Client: The surface my minibinder covers on V-type ATP synthase subunit F is a largely hydrophobic patch of strands, flanked by helix and loops.

Target: MYKVGVVGDKDSIMGFLALGIDIFPAYDSDEIKKSIHKLVEDEYAIIYITEQASLLAKESIAKYKDYQLPAIIVIPGIGGSMGLGMNEVRESSKRAIGADILFKE

Starting binder: SDEERREELAEELLDFIDDLEGKVKSPAAKEVLAFAKEIASSFGKKYPDMDPDEFEELVELLMASIKIVAKRYENAN

Here is the predicted structure of the unmutated complex.
Amino acid sequence: MYKVGVVGDKDSIMGFLALGIDIFPAYDSDEIKKSIHKLVEDEYAIIYITEQASLLAKESIAKYKDYQLPAIIVIPGIGGSMGLGMNEVRESSKRAIGADILFKE
Amino acid sequence: SDEERREELAEELLDFIDDLEGKVKSPAAKEVLAFAKEIASSFGKKYPDMDPDEFEELVELLMASIKIVAKRYENAN
């Protein structure tokens, strides 16, 4: 059976636990990369990751872009609805992650 | 064919995301759905060897999780 997890800072992701999604708090680049690799090893099908965490683990995310699983989906962090600030973070994330998605082959 | 079934399921996923996108008002919920849609747009071709029953399970899991995640951001605002 396929599994779903979420990686990021505790404040951003803790609420998903009550909704039945496995949570994996991680803060620095090493923790985030290890979490992603472990979730792939444990055969998670879907990994949600906060924007801030994704920027600290671009290499790990890029490594798995050619894999059939997992599907890695970026989500906003806590306080992420500030417009201009969110747009700047989103645009940075799009260049790192979105370009890989858009280059399908 | 298996490929046709996977393509139909991928289209259902995209329609589901479009429907949710039209129902949510929070900017954060819309951002999650936009990322999800970009990922989903490749699903029909990303899994050429996956058994259609397994692909259906993956699509259903993604739809359920996207709904949960988008709803959480919608309710926060």

Consultant: All structures and binding effects here are computed, not measured.

Client: Is tyrosine in place of Arg72, on the binder's third helix, worth keeping?

Consultant: Yes, predicted binding improves. Arginine lies against target Gly15 and Phe16; tyrosine also reaches Leu19, and its ring probably suits that nonpolar surface better. Binder Glu54 gains a hydrogen bond to target Tyr2. This becomes the reference, the design that subsequent changes build on.

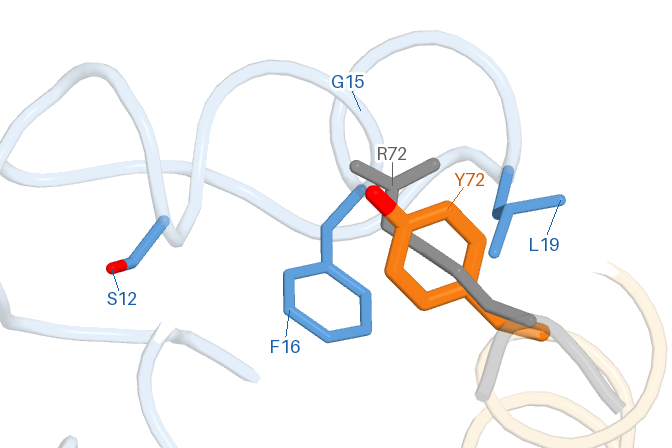
Tyrosine (orange) in place of Arg72 (gray), with target Gly15, Phe16 and Leu19 (blue). Here and below, any dashes link polar atoms that lie close in one sampled model; a bond that most other predictions lack is treated as absent in the text.

Client: How would you characterise arginine in place of Lys46 with lysine in place of Ile66?

Consultant: Predicted binding is greatly impaired, with no reliable placement. Lys46, on helix two, hydrogen-bonds to target Tyr67's backbone and touches Gln68; Ile66's backbone bonds to target Tyr48. A charge beside the hydrophobic strands may be costly, but neither change is tested alone.

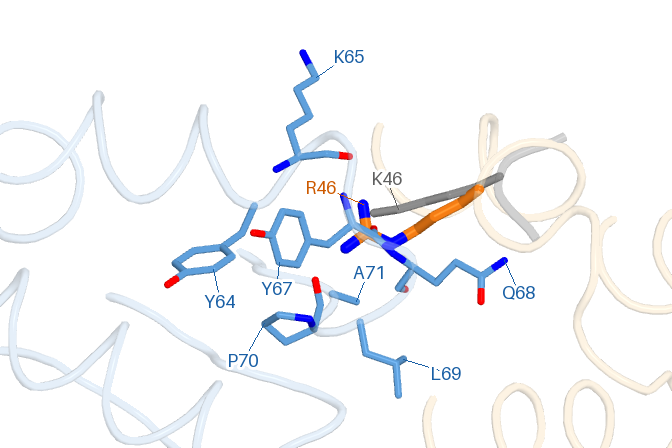
Arginine in place of Lys46, overlaid on the reference pose by target Tyr67 and Gln68.

Client: Would isoleucine in place of Lys46 and tyrosine in place of Leu61 raise or lower binding?

Consultant: Lower it sharply, in the prediction, leaving the pose uncertain. Isoleucine cannot make lysine's side-chain hydrogen bond, and tyrosine may crowd Leu61's niche among target Tyr2, Val4 and Ile46. Either could be responsible.

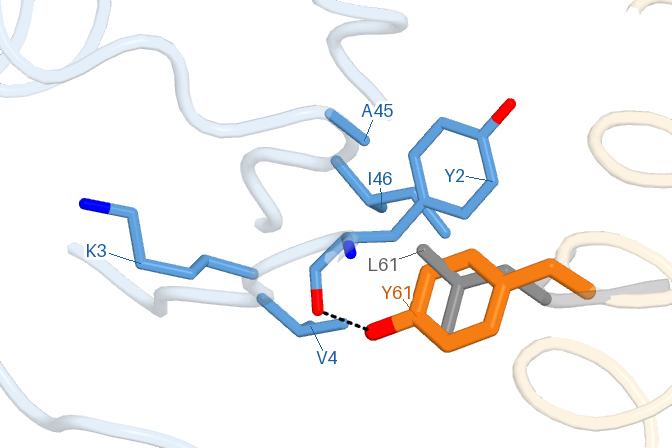
Tyrosine in place of Leu61, with target Tyr2, Val4 and Ile46.

Client: How do you classify valine in place of Ser65, midway along helix three?

Consultant: As reducing predicted affinity. Valine touches target Val4, Ile46 and Tyr48, but loses serine's hydrogen bond to Tyr48. Binder Ile66 loses its bond there too, and binder Phe43 leaves target Ala71. Extra nonpolar contact apparently cannot repay the lost bonds.

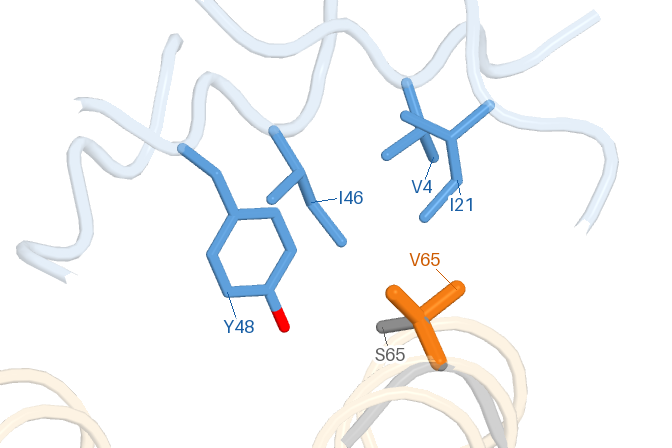
Valine in place of Ser65, superimposed near target Val4, Ile46 and Tyr48.

Client: What is expected from asparagine in place of Phe35 with isoleucine in place of Ile58's isomer, the original Leu58?

Consultant: Much better predicted binding, so both enter the reference. On helix two, phenylalanine rests against target Val74, whereas asparagine hydrogen-bonds to its backbone, plausibly satisfying an exposed strand edge. Isoleucine keeps leucine's contacts with target Tyr2 and Leu69. Binder Glu57 gains a bond to target Tyr2's backbone, and binder Leu61 reaches target Lys3. The credit belongs to the pair.

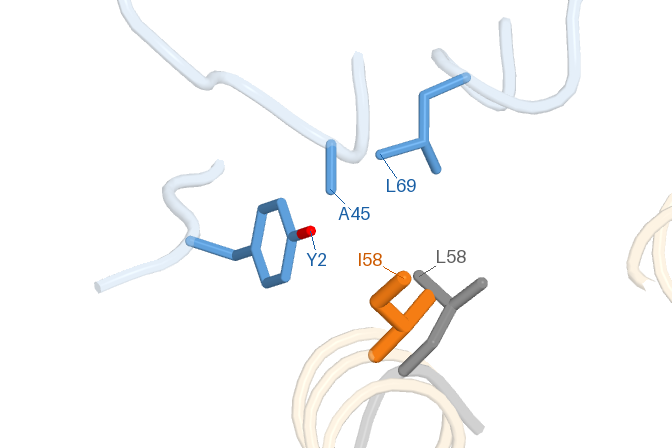
Isoleucine in place of Leu58, with target Tyr2 and Leu69.

Client: True or false: lysine in place of Asp49 favors binding.

Consultant: False; predicted binding is about the same. This loop aspartate only grazes target Gln68 and lysine finds no lasting partner, which may explain why reversing the charge matters little. Asp49 stays.

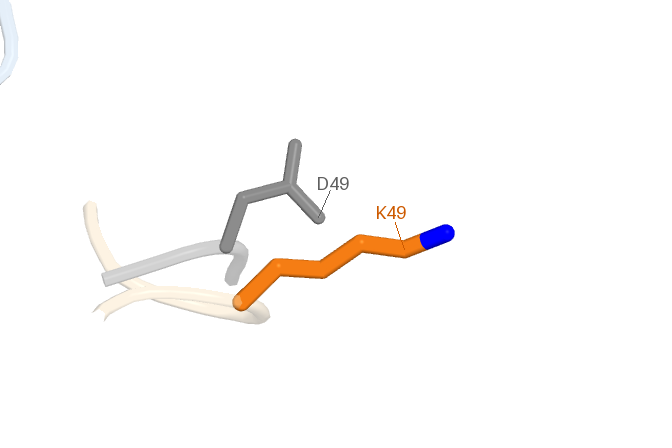
Lysine in place of Asp49, with no target residue close enough to draw.

Client: Are valine in place of Ala34 and lysine in place of Glu38 worth adopting?

Consultant: Not especially; computed binding barely moves. Neither helix-two position holds a target contact before or after, though binder Ala28 gains one with target Pro76. The reference stands.

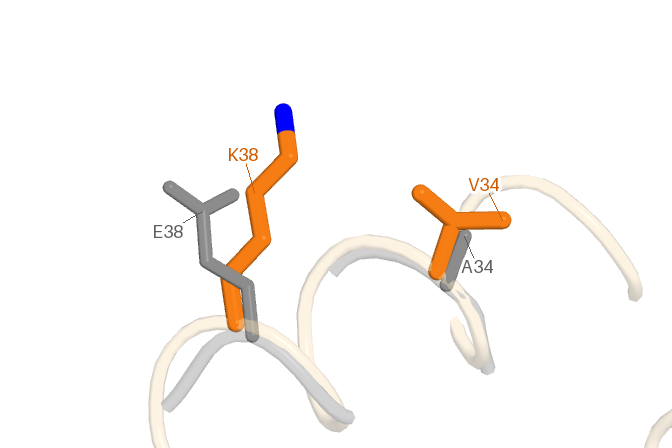
Valine and lysine in place of Ala34 and Glu38, with no target residue drawn.

Client: Characterise glutamate in place of Ser65 with lysine in place of Ile66.

Consultant: Severely impaired binding is predicted, without a dependable pose. Both original residues bond to target Tyr48, and serine also touches target Val4. Two long, charged side chains are probably hard to bury there.

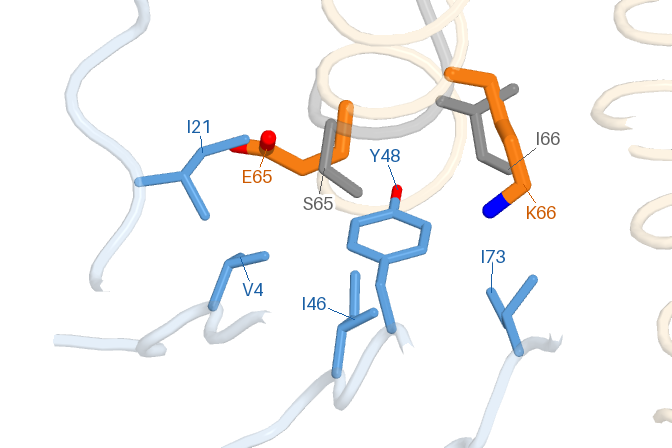
Glutamate and lysine in place of Ser65 and Ile66, with target Val4, Ile46 and Tyr48.

Client: Which way does binding go with leucine in place of Lys46 and serine in place of Tyr72?

Consultant: Far down, as modelled, and no clear arrangement emerges. Leucine lacks the amine for bonding to target Tyr67's backbone, while serine seems too small to cover target Gly15, Phe16 and Leu19. This step cannot separate those losses.

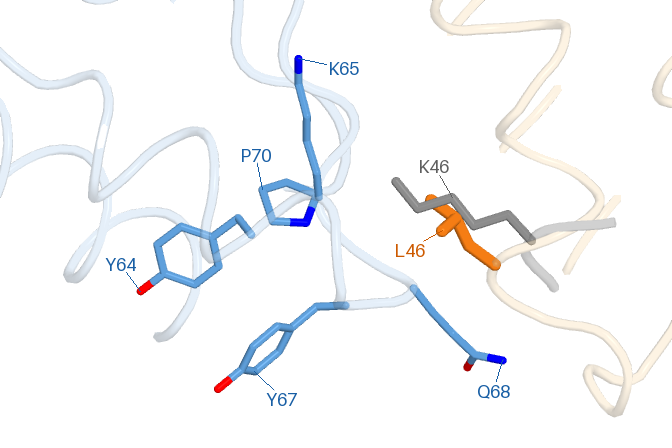
Leucine in place of Lys46, overlaid on the reference pose by target Tyr67 and Gln68.

Client: Classify this combination: glycine in place of Pro27, serine in place of Ala28, alanine in place of Tyr47 and lysine in place of Pro48.

Consultant: It enhances predicted affinity, and all four are carried forward. Serine settles against target Pro76, which alanine only brushes. Positions 27 and 48 stay off the target. Ala47 merely skims target Gln68, giving up tyrosine's bond to that backbone and its packing on Gln68 and Leu69. Meanwhile, binder Lys46's backbone bonds to Gln68, and binder Ile39 replaces Phe43 against target Ala71. The helix may seat better, but no single change can be credited.

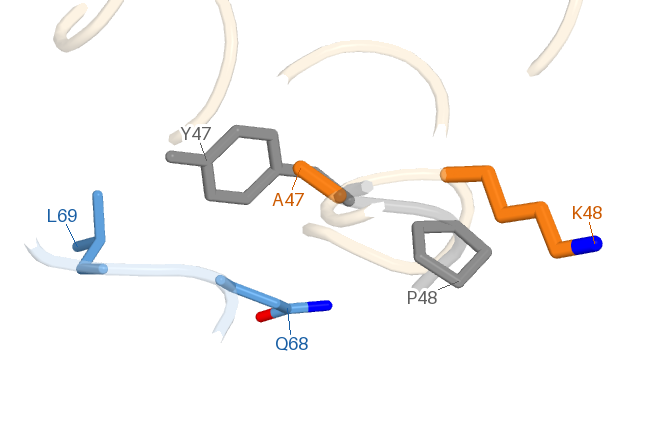
Alanine and lysine in place of Tyr47 and Pro48, with target Gln68 and Leu69.

Client: What is the outlook for tryptophan in place of Ile68?

Consultant: Weaker predicted binding than the reference. Both side chains lean on target Leu19 from helix three, so the contacts don't explain the decline.

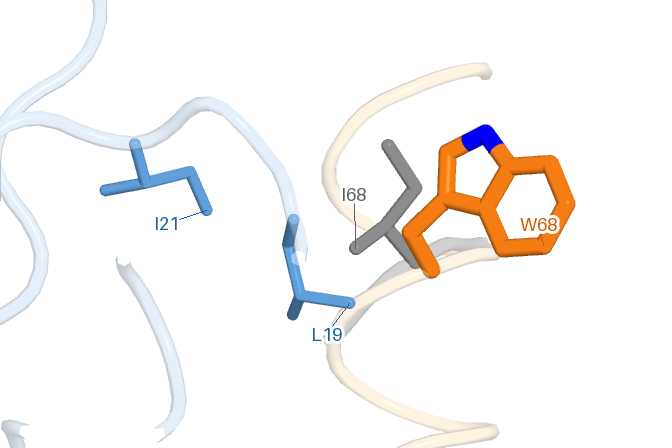
Tryptophan in place of Ile68, with target Leu19 and Ile21.

Client: True or false: alanine in place of Ser28 with arginine in place of Tyr72 favors binding.

Consultant: False; predicted binding falls steeply, and the binder sits differently. Position 28 leaves target Pro76 and grazes Tyr2; position 72 abandons target Gly15, Phe16 and Leu19 for Ala71. That fits tyrosine's earlier benefit, though alanine may contribute.

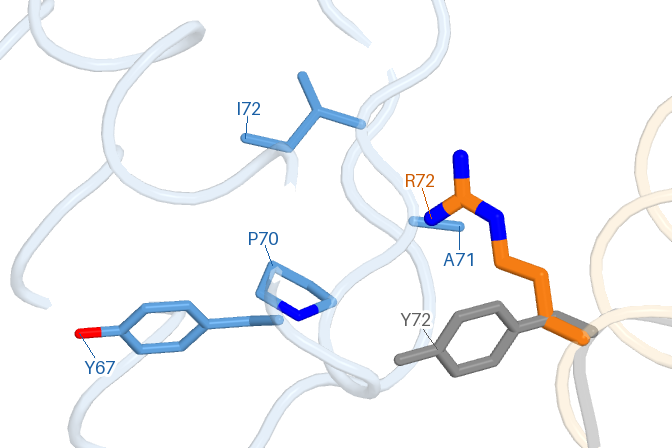
Arginine in place of Tyr72, with the old binder overlaid on the variant's pose near target Pro70 and Ala71.

Client: Would leucine in place of Ser28 be worth keeping?

Consultant: No, modelled binding declines greatly, with no trustworthy pose. Serine fits against target Pro76 near the start of helix two, and alanine is tolerated in earlier references, so leucine is probably too bulky.

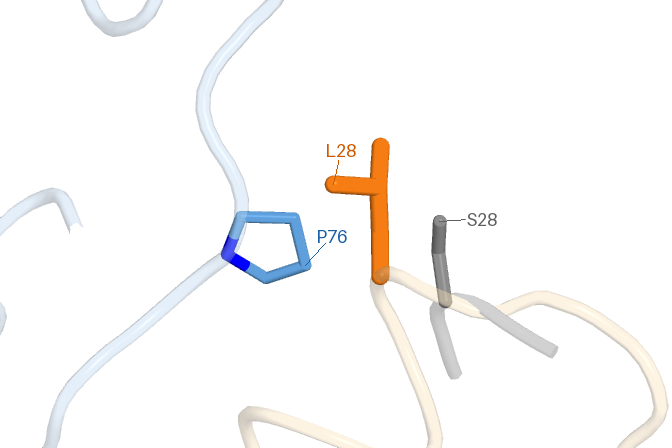
Leucine in place of Ser28, overlaid on the reference pose by target Pro76.

Client: Characterise proline in place of Gly27, arginine in place of Asn35, leucine in place of Ile58 and alanine in place of Leu61.

Consultant: Predicted binding is impaired. Arginine touches target Val74 without asparagine's hydrogen bond. Alanine keeps target Tyr2 but loses Lys3, Val4 and Ile46. Binder Glu54 trades its packing and side-chain bond with Tyr2 for a bond from its backbone, and binder Ile39 gains target Ile72. Contacts at 27 and 58 are unchanged, so 35 and 61 are likelier, though unproven, causes.

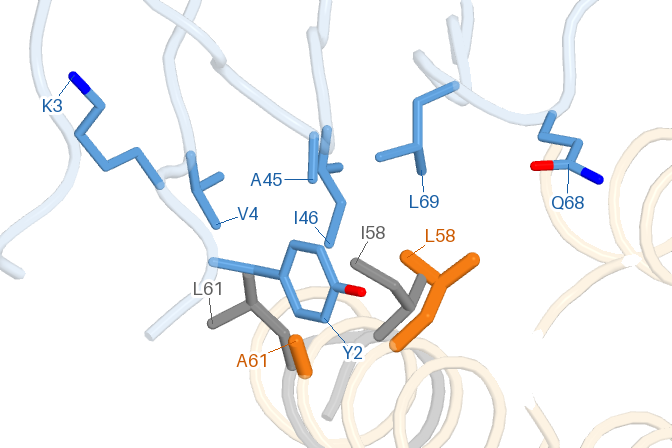
Leucine and alanine in place of Ile58 and Leu61, with target Tyr2, Val4, Ile46 and Leu69.

Client: Does binding rise or fall with tryptophan in place of Val32, glycine in place of Ile58, phenylalanine in place of Ser65 and methionine in place of Ile68?

Consultant: It is expected to fall heavily, and the placement is unresolved. The rings may crowd target Ile75 and Pro76 at position 32, and Val4 and Tyr48 at 65. Glycine removes the side chain meeting target Tyr2 and Leu69, and can weaken helices. Methionine's effect beside target Leu19 cannot be separated out.

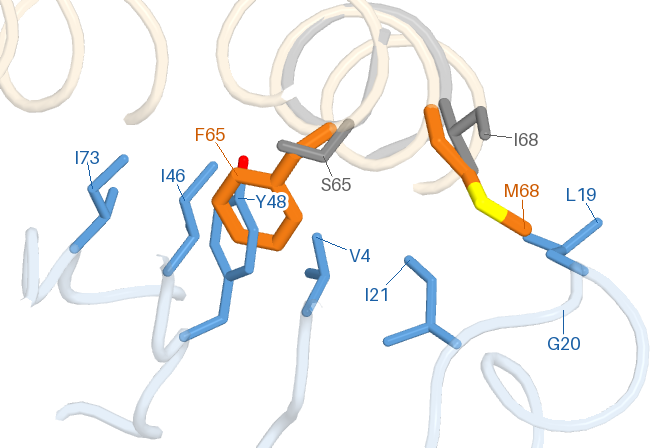
Phenylalanine and methionine in place of Ser65 and Ile68, overlaid on the reference pose by target Leu19 and Tyr48.

Client: How do you classify tryptophan in place of Val69, on helix three?

Consultant: As strongly reducing predicted affinity. Tryptophan keeps valine's partners, target Phe16 and Tyr48, and adds Val6 and Ile75, while binder Ile68 gains Phe16. But binder Leu61, Ser65 and Tyr72 lose target Ile46, Val4 and Gly15 respectively, suggesting that the ring props the helix away.

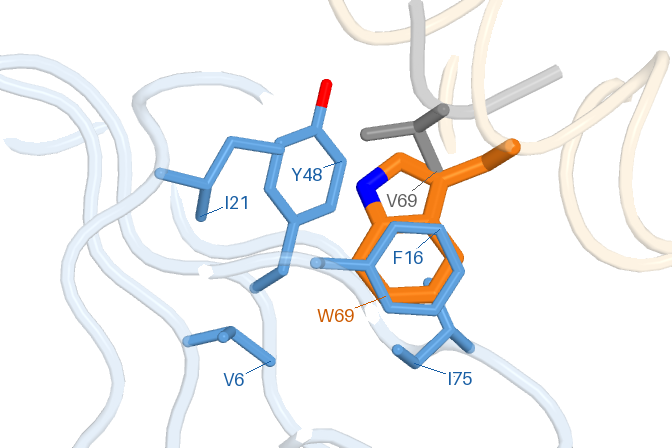
Tryptophan in place of Val69, with target Val6, Phe16, Tyr48 and Ile75.

Client: Which design is best overall?

Consultant: The reference from step ten, predicted to bind far better than the start. It carries Gly27, Ser28, Asn35, Ala47, Lys48, Ile58 and Tyr72.

Final binder: SDEERREELAEELLDFIDDLEGKVKSGSAKEVLANAKEIASSFGKKAKDMDPDEFEEIVELLMASIKIVAKYYENAN

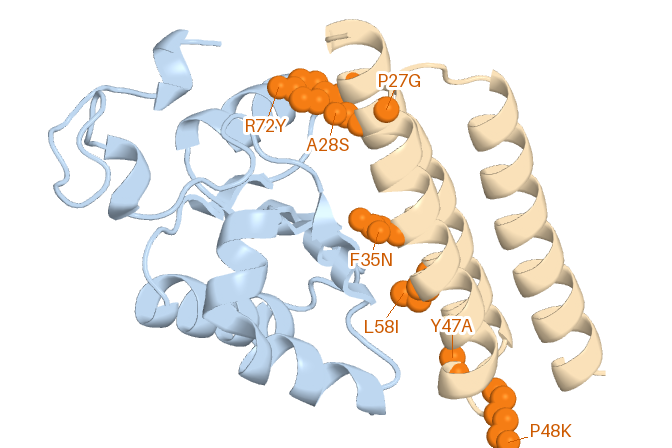
The final complex, with the target pale blue, the binder pale orange and changed side chains as orange spheres.

Client: What does this target want from a binder?

Consultant: The predictions favor two helices combining snug nonpolar packing with well-placed hydrogen bonds. On helix three, that means aliphatic Ile58 and Leu61 by target Tyr2, Ile68 and Val69 by target Leu19 and Phe16, tyrosines at 72 and 73 around Phe16, and small, polar Ser65 bonding to target Tyr48. On helix two, it means a small residue at 28 and Val32 against target Pro76, with Asn35 and Lys46 bonding to the target's backbone, though those two are only ever changed alongside others.

The predictions disfavor extra bulk at 28, 68 and 69, losing the hydroxyl at 65, and combinations that put charge at 65 or 66. Touching more of the target locally is no gain if neighboring contacts come apart.